The target was a nucleotidyltransferase domain-containing protein, or one domain of it: MDKHLSKTDCFSGYPKEISDIVSKLKEFYKPEMVILFGSWARGDYSEGSDVDFLIVKRTKRRPLWRRVDVRRIVGTDIPMDVVVYTPREFEELQKSGSAFLKDVLKEGKILYEKG

The starting binder was a nanobody (VHH): QVQLVESGGGPVEAGGSLRLSCAASGRTDEIKTMAWFRQAPGKEREFLSVLKWFSGATSIADSVKGRFTMSRDPAKITVYLQMNGLKPEDTAVYYCAALTGFLFDGLEDEEKYDDWGQGTQVTVSS

Predicted structure:
Amino acid sequence: MDKHLSKTDCFSGYPKEISDIVSKLKEFYKPEMVILFGSWARGDYSEGSDVDFLIVKRTKRRPLWRRVDVRRIVGTDIPMDVVVYTPREFEELQKSGSAFLKDVLKEGKILYEKG
Amino acid sequence: QVQLVESGGGPVEAGGSLRLSCAASGRTDEIKTMAWFRQAPGKEREFLSVLKWFSGATSIADSVKGRFTMSRDPAKITVYLQMNGLKPEDTAVYYCAALTGFLFDGLEDEEKYDDWGQGTQVTVSS
Repeated sequence: MDKHLSKTDCFSGYPKEISDIVSKLKEFYKPEMVILFGSWARGDYSEGSDVDFLIVKRTKRRPLWRRVDVRRIVGTDIPMDVVVYTPREFEELQKSGSAFLKDVLKEGKILYEKG
Repeated sequence: QVQLVESGGGPVEAGGSLRLSCAASGRTDEIKTMAWFRQAPGKEREFLSVLKWFSGATSIADSVKGRFTMSRDPAKITVYLQMNGLKPEDTAVYYCAALTGFLFDGLEDEEKYDDWGQGTQVTVSS
């Protein structure tokens, strides 16, 4: 499908709900990176499919609370699944060859990378 | 894996300009970060500039800010280092480096980069 992630102009072709989510994250959560993955990134989603996000965020919050923080900021009715890593966690998983992260980076689309 | 070839070095008079190029080949679709370093004779390797490939964002070391600029050509998987106002102390071997993973911290640390070019000599005469 899509072999590499596109440049920062990644909102083309996605529903307004996704662009709204990313805009809120950029403004109020201020992550280092936001990646869309799963069925939505592959283009094979069905009605009711969760929107899957991987977020890289500098935070001292324990993993359980990071998802709560994101959902609180986004405030959407759309079913979404969120995984949040710190830069250190992401880099360690990348270095160790995490199968999950390899799949996310292979099929995922970067929607935001802090400049 | 990734092969990097620098070009554009050579002799130049003080006050002059050079543009270095670094062309990447091999598994270039996985490159996420590229950087320029230099090493003057008898000195440690010095970070100059880094470019994040997805966003195109760059950062320049304070020592060369205002004189050096990093840029890219995404169609060729090539980065450039534009060097203006060259001084004799800029005499060094200039190296291009790449990483096929994302890097959020330690962008200036040479040990973070896996792939390196052979270097190109820049010699600035008075």

Residues are numbered sequentially along each chain, not by an antibody scheme. The nanobody's CDR3 placed Phe102 and Phe104 against a largely hydrophobic target surface that included Met33, Val56, Pro87, Phe90, Leu105 and Ile110, while its Asp105 formed a salt bridge with the target's Arg58. CDR2 lay beside the target's C-terminal stretch, around Glu113.

All structures and outcomes here were computed by structure prediction rather than measured. Each round was built on, and compared with, the best design so far, called the reference.

## Round 1: K32R and S55N

Once K32R and S55N were introduced, the nanobody became a tighter binder in the prediction. In CDR2, Ser55 had made a backbone hydrogen bond with the target's Glu113. Asn55 bonded to that residue's backbone, and the binder's Lys52 gained a bond to the backbone of target Lys114. In CDR1, Arg32 grazed target Ile110, whereas Lys32 had no steady contact. This round could not divide the credit, and both mutations entered the reference.

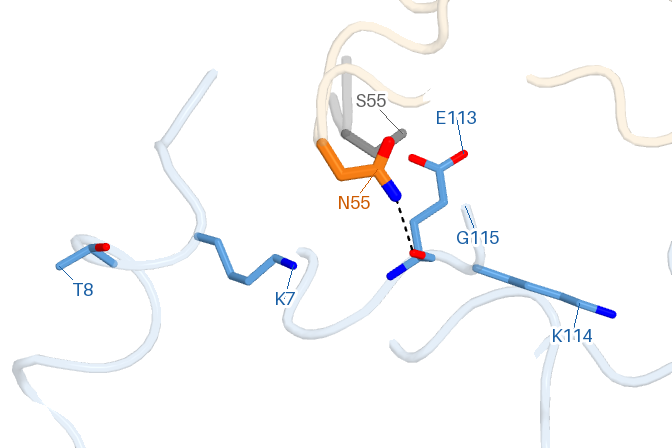
S55N beside target Glu113, Lys114 and Gly115, with the old side chain gray, the new one orange and target residues blue. Only one of the repeated predictions is pictured each time, with dashes for its possible hydrogen bonds; the discussion ignores those that don't recur across predictions.

## Round 2: N55D

Introducing N55D gave a decline in predicted binding. The hydrogen bond to the backbone of target Glu113 gave way to faint contact with Glu113 and Gly115. Aspartate resembles asparagine in shape but lacks its donor NH2 group, and its charge probably sat poorly near a glutamate. Asn55 was kept.

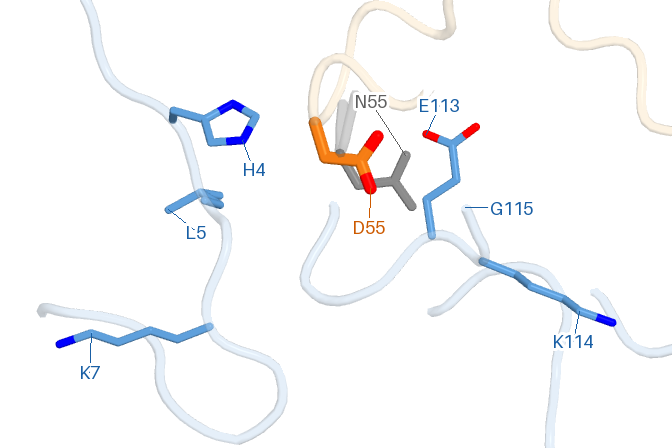
N55D with target Glu113, Lys114 and Gly115.

## Round 3: D29R

When D29R was introduced, the modelled complex was about as tight as before. Neither side chain at this CDR1 position made steady contact with the target, which probably explained why even a charge reversal mattered so little. The reference stood.

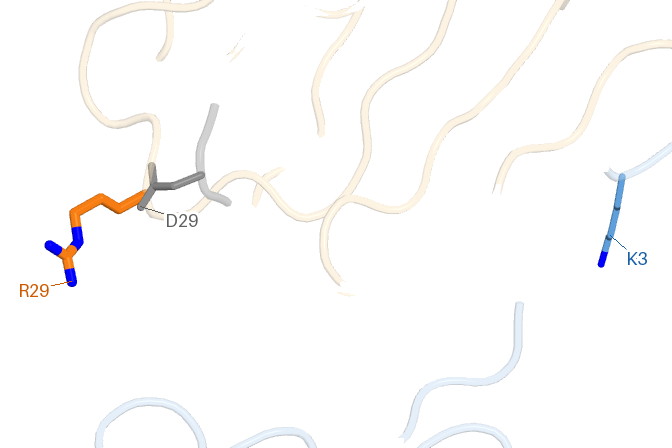
D29R with target Lys3.

## Round 4: F54N

With F54N, the nanobody was predicted to bind more tightly. Phe54, in CDR2, had rested against the target's Ile110, Tyr112 and Glu113. Asn54 kept the Ile110 contact and hydrogen-bonded to Glu113, suggesting that this partly charged edge suited a small amide better than an aromatic ring. The mutation was carried forward.

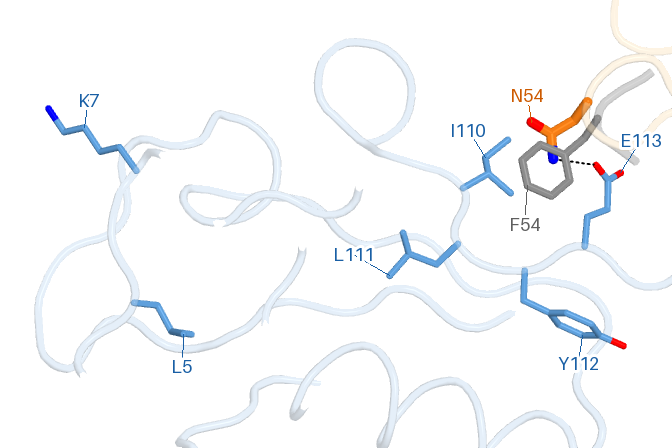
F54N beside target Ile110, Tyr112 and Glu113.

## Round 5: F104Y

Introducing F104Y brought a large decline in predicted binding. Phe104 had nestled among the target's Glu32, Met33, Val56, Pro87, Phe90 and Glu91, with backbone hydrogen bonds to Arg58 and Glu91. The variant could not be placed reliably, so its contacts were unknown. The pocket may have offered neither room nor a partner for the added hydroxyl. Phe104 stayed.

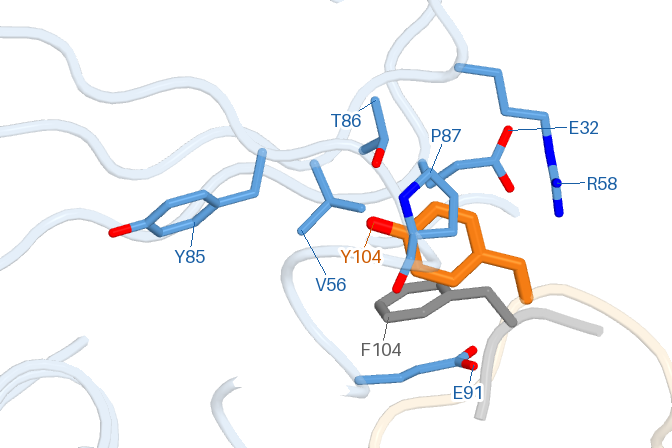
F104Y laid onto the earlier design's pose, among target Glu32, Val56, Arg58 and Pro87.

## Round 6: D29Q

When D29Q was introduced, the predicted complex was essentially no different in strength. The neutral glutamine, like aspartate and arginine, found no lasting partner on the target. Asp29 remained.

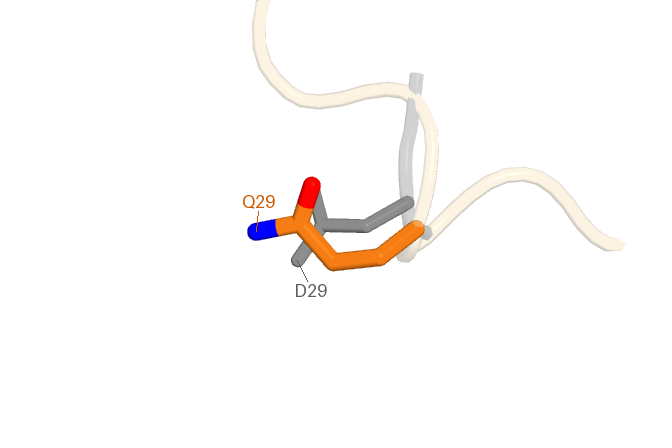
D29Q, with no target residue close enough to be drawn.

## Round 7: N54K and G101P

Once N54K and G101P were introduced, the nanobody was expected to bind more weakly. Lys54 still met target Ile110 but lost the hydrogen bond to Glu113, forming no salt bridge despite its opposite charge. In CDR3, Pro101 only brushed target Gln94, as glycine had. Either the lost bond or proline's backbone constraint could have been responsible, and neither mutation was kept.

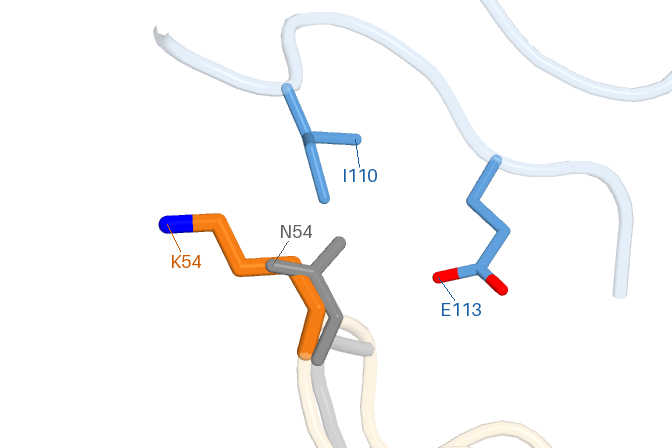
N54K with target Ile110 and Glu113.

## Round 8: F104M

Introducing F104M produced a steep fall in modelled binding. Met104 still reached the target's Met33, Val56, Pro87 and Phe90, but lost contact with Glu32 and Glu91, along with the backbone bonds to Arg58 and Glu91. The binder's Leu103 now leaned on target Glu91. A flexible hydrophobic chain apparently could not replace the flat ring, and the reference was unchanged.

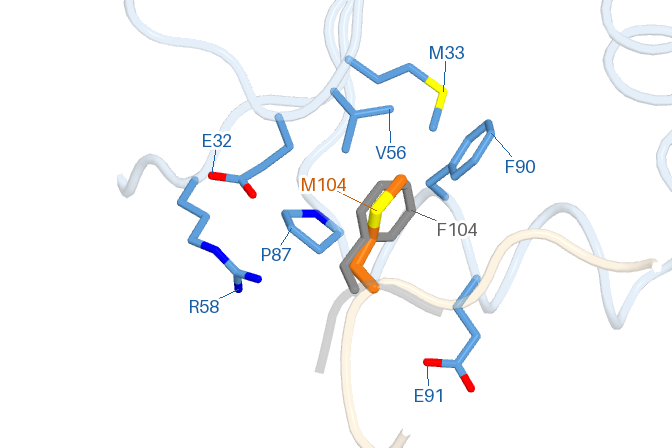
F104M among target Met33, Val56, Pro87 and Phe90.

## Round 9: K52N and F102Y

When K52N and F102Y were introduced, the computed complex was far weaker. Tyr102 preserved the contacts of Phe102, lying against the target's Met33, Phe90, Leu105 and Ile110 with a backbone bond to Gln94. CDR2 changed more. Asn52 bonded to target Glu113 instead of the Lys114 backbone, Asn54 left target Ile110, and Asn55 lost its bond to the Glu113 backbone. Either disruption of CDR2 or a hydroxyl in hydrophobic surroundings could explain the loss. Both mutations were dropped.

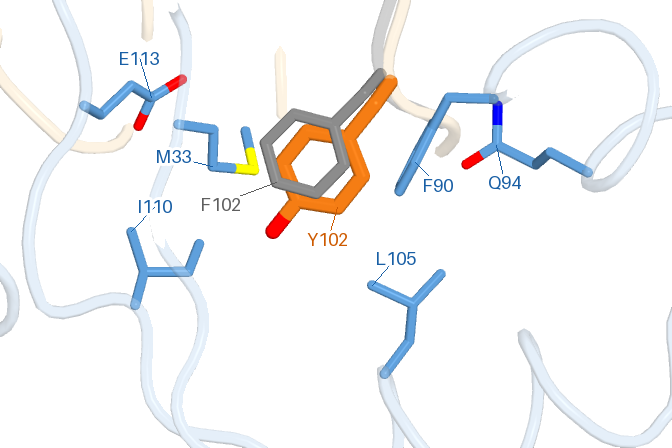
F102Y near target Met33, Phe90, Leu105 and Ile110, with the old binder laid onto the new pose.

## Round 10: N54S and F104H

With N54S and F104H, the nanobody became a much weaker binder in the prediction, and no dependable pose emerged. Serine shortened the side chain that had bonded to target Glu113, while histidine offered the hydrophobic pocket a smaller, polar ring. Earlier rounds cast suspicion on F104H, but the effects could not be separated. Neither was adopted.

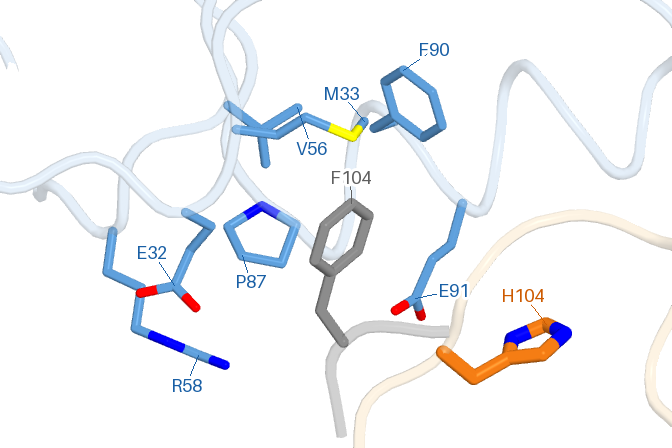
F104H laid onto the earlier design's pose, among target Met33, Val56, Pro87 and Phe90.

## Round 11: N55Q

Introducing N55Q lowered predicted binding. Gln55 kept the hydrogen bond to the backbone of target Glu113 and also pressed against that residue, but the binder's Lys52 lost its bond to target Lys114. The extra methylene may have unsettled the neighbouring contacts. Asn55 was retained.

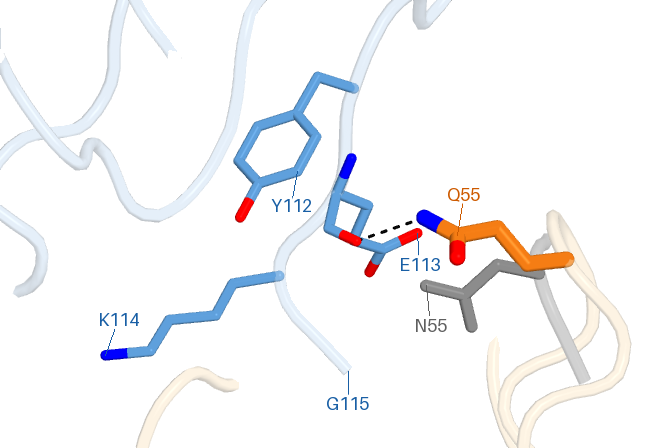
N55Q beside target Tyr112, Glu113 and Lys114.

## Round 12: F104L and D105L

When F104L and D105L were introduced, the complex was predicted to be much weaker, and its arrangement was uncertain. The pair removed both the aromatic ring and the carboxylate that had paired with target Arg58, so the salt bridge's own worth remained unknown. The reference stood.

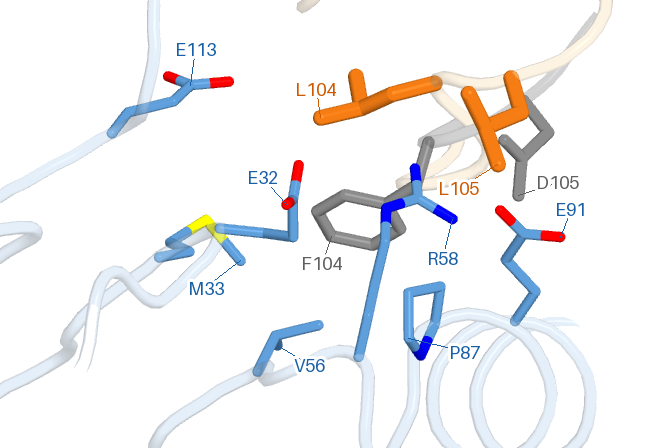
F104L and D105L laid onto the earlier design's pose, near target Val56, Arg58 and Glu91.

## Round 13: F104V

Once F104V was introduced, the nanobody became a weaker binder in the model. Val104 touched the target's Glu32, Val56 and Pro87 but no longer reached Met33 or Phe90, and the backbone bonds were lost. Elsewhere, the binder's Phe102 met target Ile35, and its Leu103 and Lys112 engaged target Glu91, the lysine through a salt bridge. These gains may explain why the penalty was milder than with methionine. Phe104 was kept.

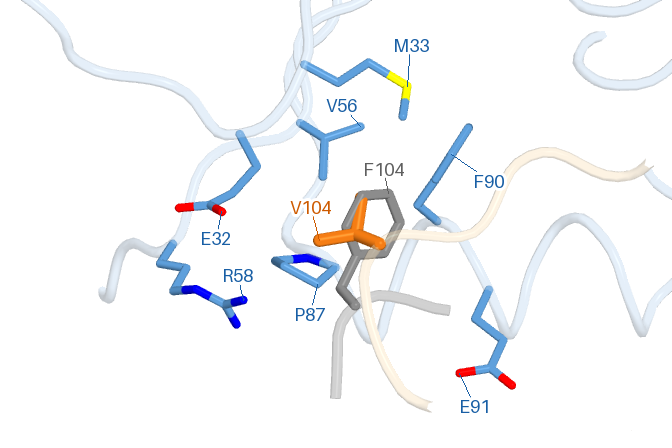
F104V among target Glu32, Val56, Pro87 and Phe90.

## Round 14: G101T

Introducing G101T gave an improvement in predicted binding. Threonine, like glycine, only skimmed target Gln94, so the contacts did not explain the gain. A less flexible backbone beside the binder's Phe102 may have steadied CDR3, although the still more rigid proline had been part of a losing pair. Thr101 joined the reference.

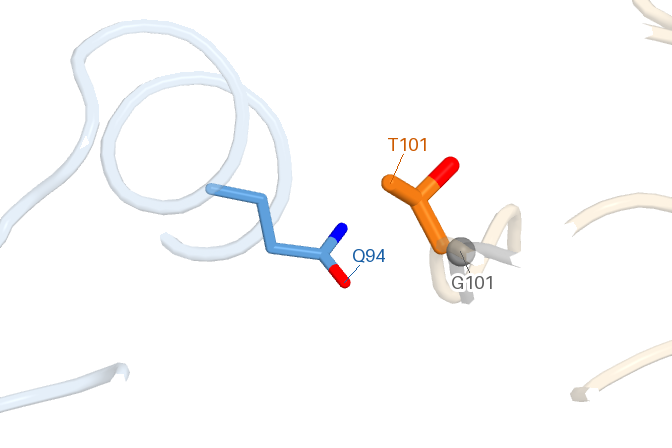
G101T with target Gln94.

## Round 15: N55S

When N55S was introduced, the modelled complex was weaker. The restored serine made only slight contact with target Glu113, and neither it nor the binder's Asn54 hydrogen-bonded there any longer. Tested alone, this reversal suggested that Asn55 had contributed to the gain in round 1. The asparagine stayed.

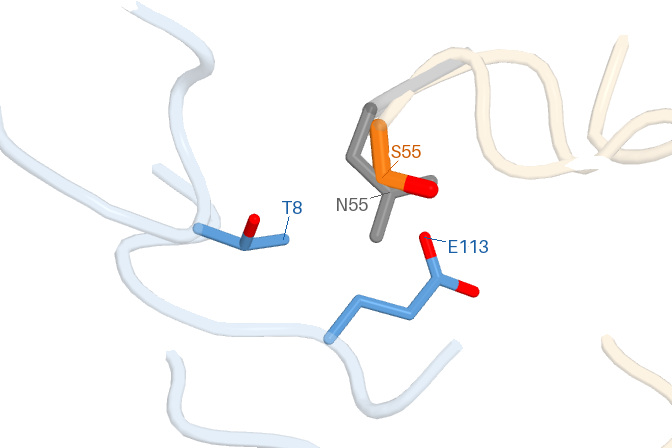
N55S near target Thr8 and Glu113, with the old binder laid onto the new pose.

## Round 16: N55Q

Once N55Q was introduced again, now alongside Thr101, the nanobody was predicted to bind less tightly. This time Gln55 lost the backbone bond and merely grazed target residues Ile110 through Glu113, while the binder's Asn54 also lost its bond to Glu113. In both backgrounds, the longer amide seemed to disturb neighbouring CDR2 bonds. It was not kept.

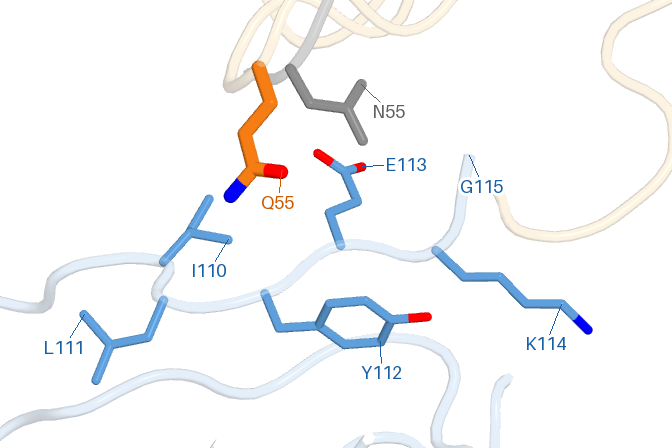
N55Q alongside target Ile110, Leu111, Tyr112 and Glu113.

## Round 17: F102R

Introducing F102R caused a large decline in computed binding. Arg102 retained contact with the target's Met33, Phe90 and Gln94 and formed a salt bridge with Glu113, but left Leu105 and Ile110. The pose shifted, and the binder's Lys52 and Asn55 lost their bonds to the target backbone. The new charge pairing apparently could not repay the lost hydrophobic contact and displaced CDR2. Phe102 remained.

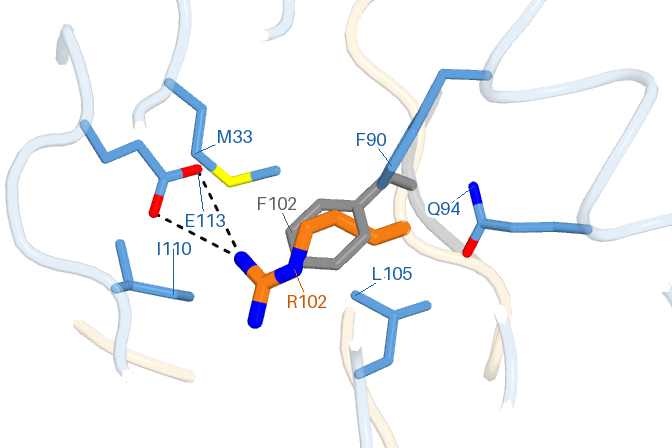
F102R among target Met33, Phe90, Leu105, Ile110 and Glu113.

## The resulting design

The best design, from round 14, carried K32R, F54N, S55N and G101T. It was predicted to bind far better than the starting nanobody, with a confidently modelled interface.

Its sequence was: QVQLVESGGGPVEAGGSLRLSCAASGRTDEIRTMAWFRQAPGKEREFLSVLKWNNGATSIADSVKGRFTMSRDPAKITVYLQMNGLKPEDTAVYYCAALTTFLFDGLEDEEKYDDWGQGTQVTVSS

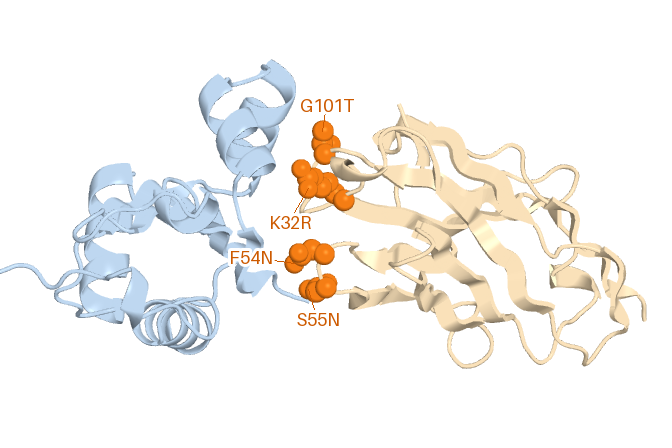
The final complex, with the target pale blue, the binder pale orange and side chains that differ from the start as orange spheres.

## What the target wants

The predictions favored phenylalanine at binder positions 102 and 104, covering the hydrophobic surface around target Met33 and Phe90. Every variant altering either ring lost ground, so polar, charged and aliphatic replacements at 104, and arginine at 102, looked best avoided. Asp105 supplied a salt bridge to target Arg58, though it was never tested alone.

In CDR2, the predictions favored short, neutral amides at 54 and 55 to hydrogen-bond with target Glu113, with Lys52 reaching the backbone of target Lys114. Aspartate, serine and glutamine all fell short at 55. Threonine was preferred to glycine at 101, the separate value of Arg32 was unresolved, and the substitutions at 29 made little difference.